Substitutions in a minibinder against a DUF35 domain-containing protein

Target, a DUF35 domain-containing protein from Nitrososphaeria: MILFDIIINYAEKGILLTTFCFSCKIHIWPPNRYCKFCFNKTGFRKINRKGILLEKSFSNLPDLVGYYGIGEFSGIRLIGSVDQSVLPYDRIRISQVGVKNNKLDLEFSKIEVKRLK

Starting binder: NQSRSERRRERRRELRREFRQLKEPLRERIRMLREYERSGDGGIFKPFKEQLREEIRDIIRIMIRILRQL

Predicted complex (target, then binder):
Amino acid sequence: MILFDIIINYAEKGILLTTFCFSCKIHIWPPNRYCKFCFNKTGFRKINRKGILLEKSFSNLPDLVGYYGIGEFSGIRLIGSVDQSVLPYDRIRISQVGVKNNKLDLEFSKIEVKRLK
Amino acid sequence: NQSRSERRRERRRELRREFRQLKEPLRERIRMLREYERSGDGGIFKPFKEQLREEIRDIIRIMIRILRQL
Repeated sequence: MILFDIIINYAEKGILLTTFCFSCKIHIWPPNRYCKFCFNKTGFRKINRKGILLEKSFSNLPDLVGYYGIGEFSGIRLIGSVDQSVLPYDRIRISQVGVKNNKLDLEFSKIEVKRLK
Repeated sequence: NQSRSERRRERRRELRREFRQLKEPLRERIRMLREYERSGDGGIFKPFKEQLREEIRDIIRIMIRILRQL
């Protein structure tokens, strides 16, 4: 079974897997059977779906109209849709994991911090 | 009981298989990068193009390293 098909199959179920290098103890993205640093074989792992928005841009491309961002999660950078109100360096979560046109399709949401005082 | 020659052949077959499996992820990212480049300076383009370029370089690095071991 091809590596990418595994990632897509799990994403269709709402589960985001990455590859992981047990020698370097890092997540590898794009998914790869070999670690780009040590060339040891990787395995699969889930990531922490809480992270930080690094960049945000508006796209007017056909079929991709809207706000998109680059978020950092468990040391890797992922692209996903965001609401207009989310700002760079806000804490975010991956609120939806899916597949569109045989590609990973992610949505990010802002993590709201409840103020007690 | 497996000979050294047999283990080397098995490793080479595995490496060739893994090399072939990287071709589609690479082509897909190149296609996406070309789409962003054709669209000009729209809002999603510059940082997202750089992200795609980094991913392409990482895939190529592994492919080259596989070739060096065949």

Nothing was measured in a lab; every structure and every effect below was a computer prediction.

Step 1. Introducing I62S into the starting binder, the initial reference, loosened its predicted grip on the target. In the binder's second helix, I62 had packed against target N32, Y34, K36 and F39. With serine, no binding arrangement could be modelled reliably, perhaps because a small polar side chain could not fill this largely aromatic site. The substitution was dropped.

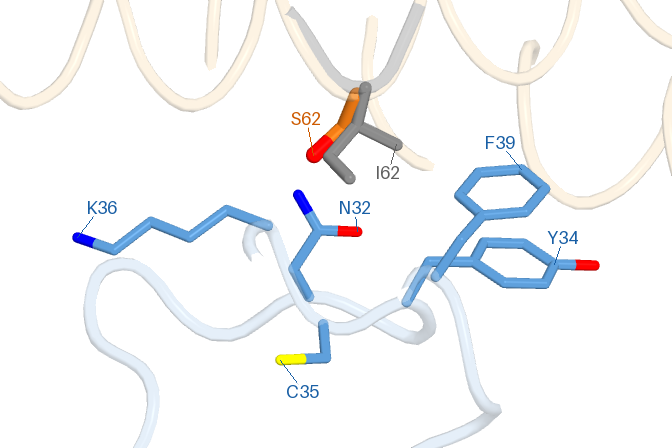
I62S laid onto the earlier design's pose near target N32, Y34, K36 and F39, with the old side chain gray, the new one orange and target residues blue. The close-ups each come from a single predicted structure, whose polar contacts are dashed; the text follows the consensus of the predictions, so the two can differ.

Step 2. The model estimated that E35R greatly boosted binding. E35, in the binder's first helix, had made no lasting contact, whereas arginine lay against target L61 and formed a salt bridge with target D63. Reversing the charge beside that aspartate probably outweighed the loss of a hydrogen bond from binder Q51 to the backbone of target R77. This variant became the reference.

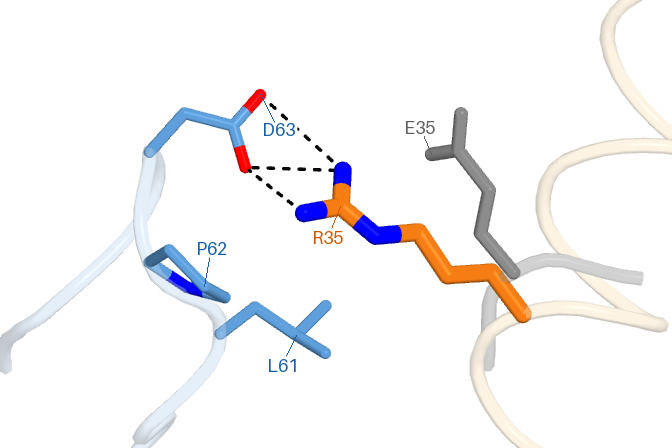
E35R beside target L61, P62 and D63.

Step 3. For R35I with E55L, predicted affinity showed a steep decline from the reference. The binder docked differently: position 35 traded target L61 and D63 for P30, while position 55, in the second helix, left target P30 for S57 and I70. Isoleucine could not keep the salt bridge, but the effects of the two substitutions could not be separated. Neither was kept.

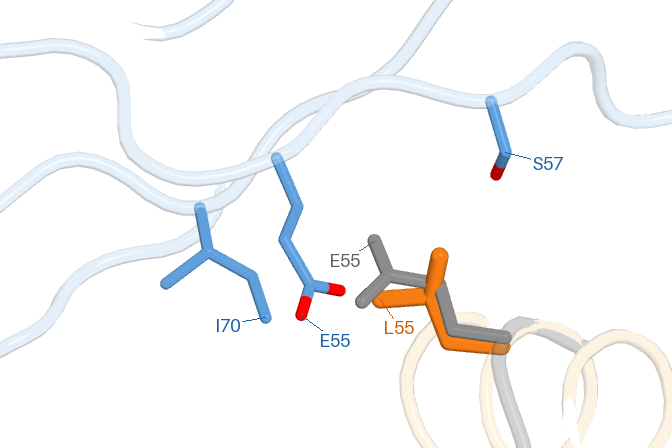
E55L near target E55, S57 and I70, with the old binder laid onto the new pose.

Step 4. D58E appeared highly detrimental to predicted binding. D58, in the binder's second helix, had rested against target K36 and formed a salt bridge with it. In a changed pose, glutamate instead met target I2 and L3, hydrogen-bonded to the L3 backbone and paired with R33. With the charge unchanged, the extra methylene was the likely problem. D58 stayed.

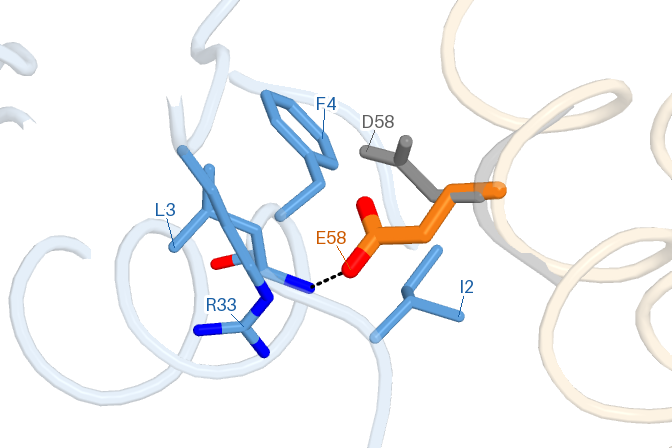
D58E near target I2, L3, F4 and R33, with the old binder laid onto the new pose.

Step 5. Set against the reference, the Q21D variant was about equal in predicted binding. Q21, in the binder's first helix, had packed against target I2, while the shorter aspartate only grazed M1 and I2. Binder Q51 regained its hydrogen bond to target R77. The contact with the target's N-terminus seemed to matter little, and the reference stood.

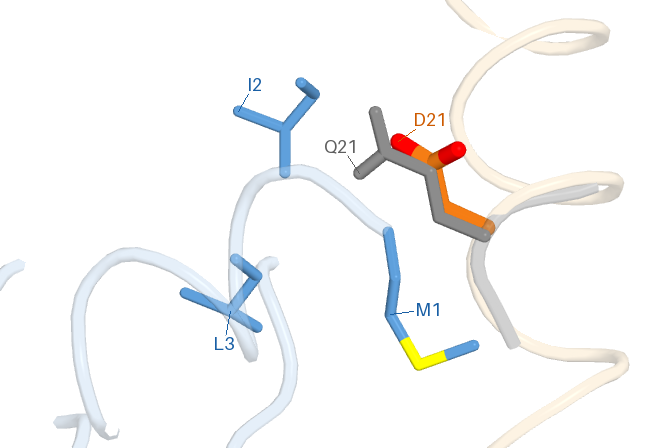
Q21D beside target M1, I2 and L3.

Step 6. Grafting Q69L onto the reference left its predicted grip essentially unchanged. At the end of the binder's second helix, both side chains lay against target F39, and elsewhere binder E28 gained a salt bridge with target K103. Leucine can suit an aromatic neighbour, but it brought no evident benefit here and was not kept.

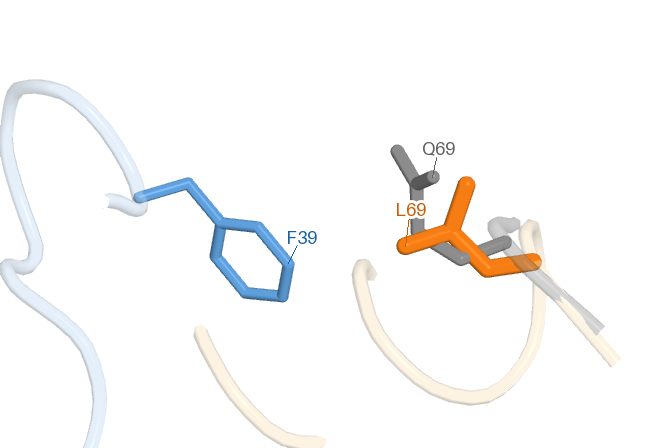
Q69L beside target F39.

Step 7. By the model's estimate, L22F sharply diminished binding. L22, in the binder's first helix, had only brushed target N32, and the variant could not be placed on the target with confidence. So light a contact did not explain the loss, though the bulkier ring may have been hard to accommodate. L22 was retained.

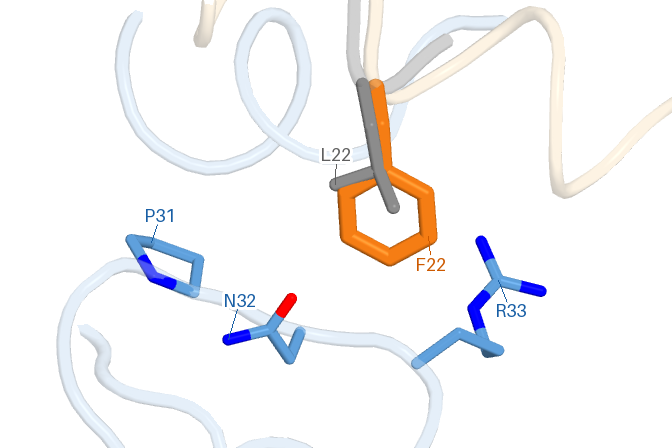
L22F near target P31, N32 and R33.

Step 8. With E55L alone, predicted affinity fell far below the reference. Binder E55 had packed against target P30, and leucine left no dependable pose. The lone contact gave no clear reason, but the result suggested that E55L could have caused the decline in step 3 without R35I. It was discarded.

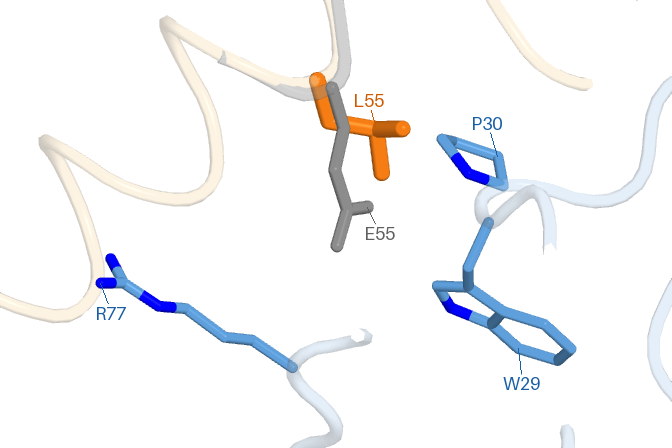
E55L laid onto the earlier design's pose near target W29, P30 and R77.

Step 9. Together, I44T and E50R in the binder's second helix appeared beneficial to predicted binding. T44 kept the backbone hydrogen bond that I44 had made to target S57 and added packing against F58. E50 had lacked a regular partner, whereas R50 formed a salt bridge with target E55, plausibly replacing repulsion with attraction. Binder Q51 also recovered its hydrogen bond to target R77. Neither substitution could be credited alone, and both entered the reference.

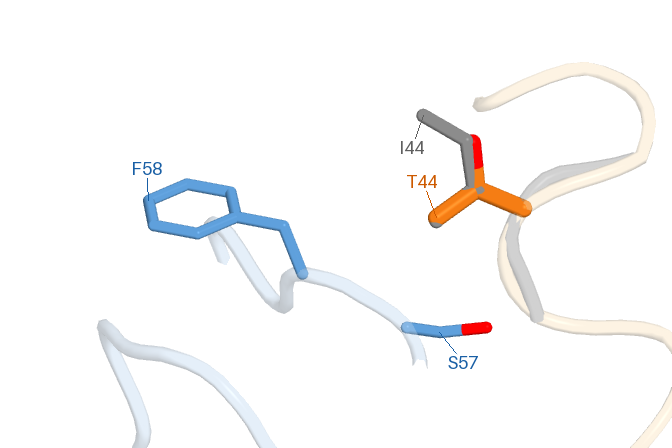
I44T beside target S57 and F58.

Step 10. The variant carrying R35E and I62M was compared with the reference, and its predicted binding was far inferior. Binder position 35 lost target L61 and D63, while methionine kept all four partners of I62. Elsewhere, binder M32 reached target K103 and binder R65 hydrogen-bonded to the backbone of target K36, but binder D58 stopped packing on that lysine. Step 2 made R35E the likelier cause, although I62M was not tested alone. Both were dropped.

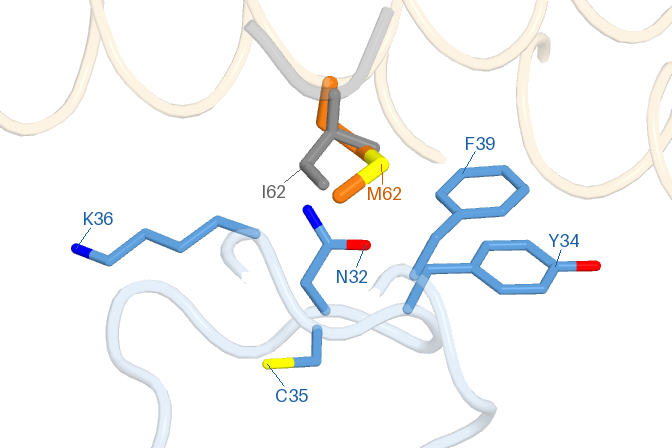
I62M among target N32, Y34, C35, K36 and F39.

Step 11. Adding R65Q made no real difference to the reference's predicted grip. Arginine and glutamine both packed against target F39 from the binder's second helix, suggesting that this contact did not need a positive charge. The reference was unchanged.

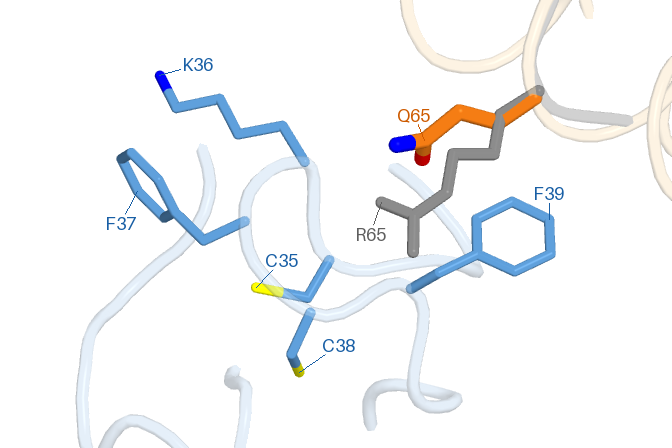
R65Q beside target C35, K36, F37, C38 and F39.

Step 12. The model estimated that Q51L strengthened binding. Q51, in the binder's second helix, had hydrogen-bonded to the backbone of target R77, a bond that came and went between variants. Leucine packed against target I70, R77 and I79. Covering this nonpolar patch was probably worth more than both that bond and the salt bridge from binder R50 to target E55, which also disappeared. This variant became the reference.

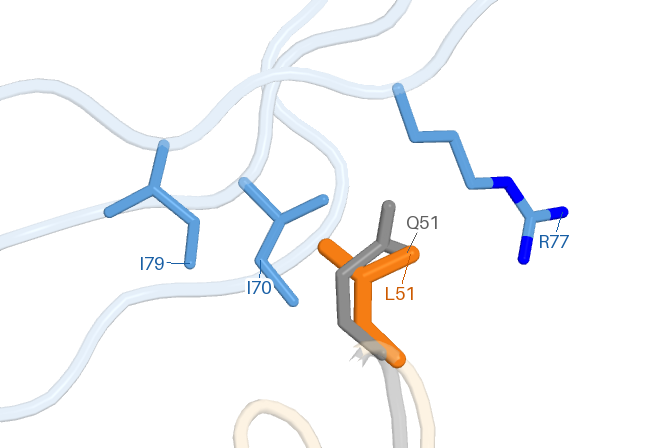
Q51L beside target I70, R77 and I79.

Step 13. For L22F on this newer background, predicted affinity declined from the reference. Phenylalanine packed against target N32, which leucine had only skimmed, and binder Q21 gained a hydrogen bond to the backbone of target L3. The added contacts did not explain the decline; as in step 7, the ring may have fitted poorly. It was not kept.

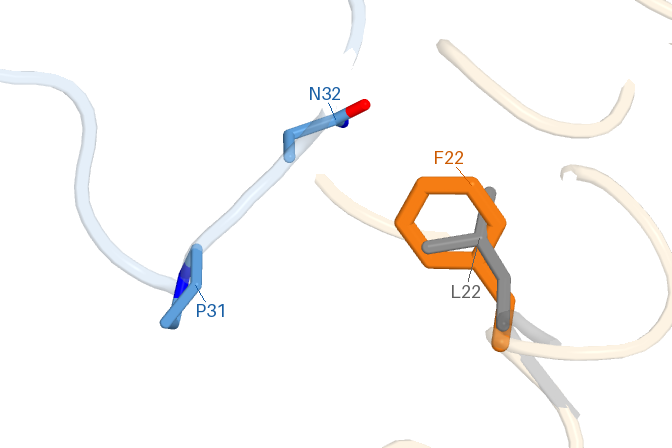
L22F beside target P31 and N32.

Step 14. E10Q combined with E55W appeared inconsequential for predicted binding. Position 10, in the binder's first helix, had no consistent target contact with either residue. W55 kept the contact with target P30 and added W29 and I79, while binder T44 gained packing on target S57. Since tryptophan was tolerated in this pair, lost charge alone seemed unlikely to explain the E55L result. The reference stood.

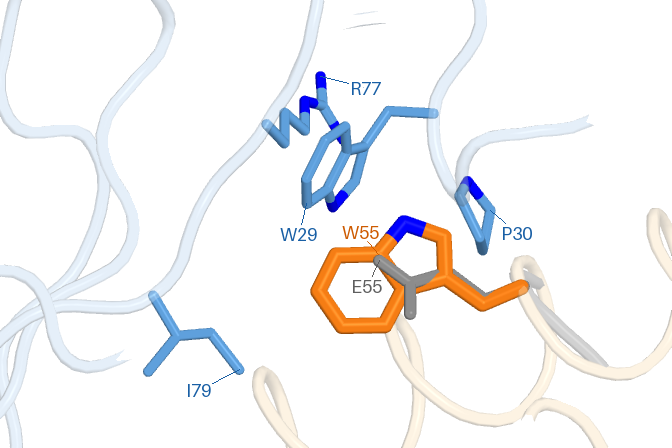
E55W near target W29, P30, R77 and I79.

Step 15. Against the reference, the E24Q variant was practically indistinguishable in predicted binding. E24, in the binder's first helix, had made no stable contact, and glutamine just reached target F4. Binder R35 lost its packing on target L61 without evident cost. Position 24 seemed peripheral, and the substitution was left out.

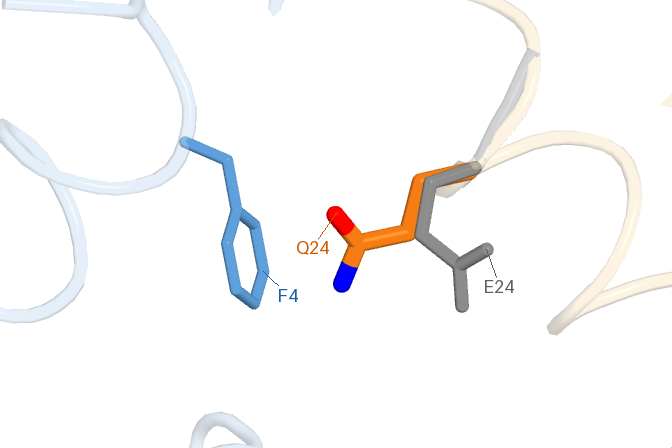
E24Q near target F4.

Step 16. Grafting Q21D and D58E onto the reference weakened its predicted grip. Binder D21 still packed against target I2, but E58 lost the salt bridge to target K36 and made only marginal contact with it. Steps 4 and 5 pointed to D58E, whose longer side chain probably misplaced the carboxylate. Neither was carried forward.

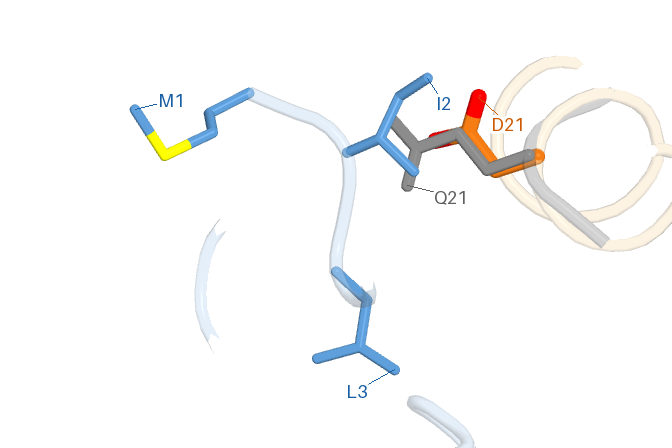
Q21D beside target M1, I2 and L3.

Step 17. The model estimated that E55W with R65Q did not appreciably change binding. Binder W55 again extended its packing from target P30 to W29 and I79, Q65 stayed on target F39, and binder E28 came to rest against target K103. As in step 14, broader contact brought no gain, and the pair was not adopted.

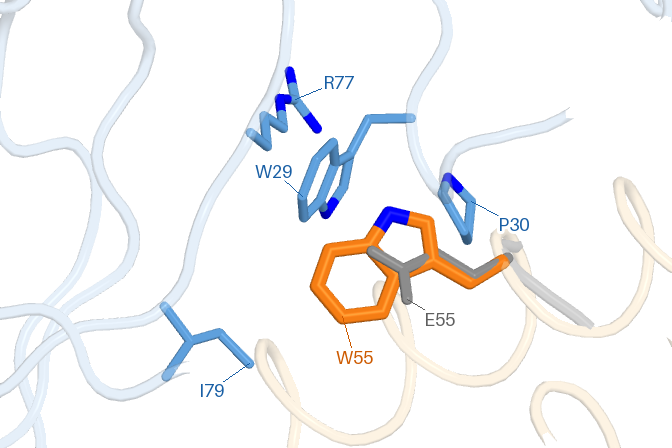
E55W beside target W29, P30, R77 and I79.

Step 18. With Q21D alone, predicted affinity showed no real departure from the reference. Aspartate packed against target I2, as glutamine had. This indifference at binder position 21 supported D58E as the source of the decline in step 16. Q21 was retained.

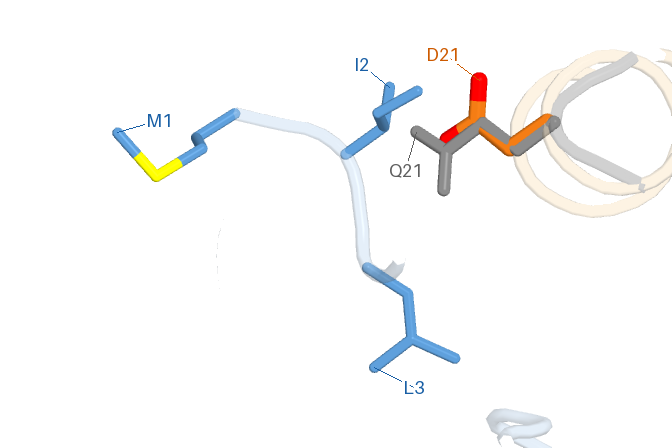
Q21D near target M1, I2 and L3.

The best design was the reference from step 12, carrying E35R, I44T, E50R and Q51L. It had a confidently modelled interface and was predicted to bind far better than the starting binder.

Final binder: NQSRSERRRERRRELRREFRQLKEPLRERIRMLRRYERSGDGGTFKPFKRLLREEIRDIIRIMIRILRQL

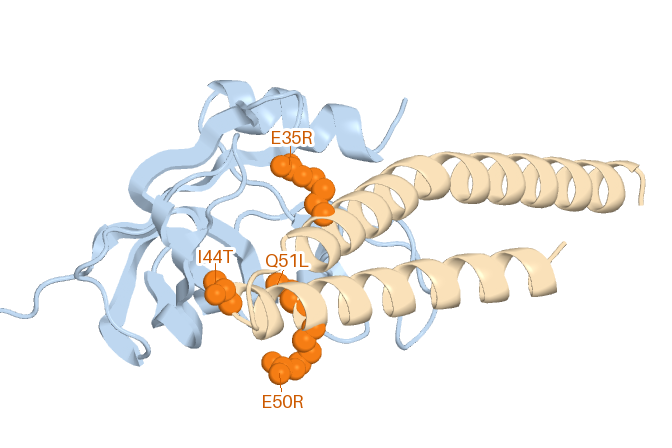
The whole final complex, with the target pale blue, the binder pale orange and side chains that differ from the start shown as orange spheres.

The predictions favored a long, positive side chain at binder position 35, reaching target L61 and D63, and a nonpolar one such as leucine at 51, covering target I70 and I79. They also favored the short aspartate at 58 for target K36, and isoleucine over serine at 62 for the site around target Y34 and F39. T44 and R50 were favored as a pair, though the R50 salt bridge did not persist. Binder F48 on target S57, Y68, G69, I70 and I79, F45 on target S59 and L61, and I59 on target P30 also contributed to the modelled interface but were never varied.

On the binder, the predictions argued against glutamate at 35 or 58, serine at 62, phenylalanine at 22 and leucine at 55, although tryptophan at 55 was tolerated in both combinations tried. The substitutions at 10, 21, 24, 65 and 69 made little predicted difference. The clearest single gains came from matching the chemistry of a particular target patch, with a positive charge at D63 and a nonpolar side chain at I70 and I79.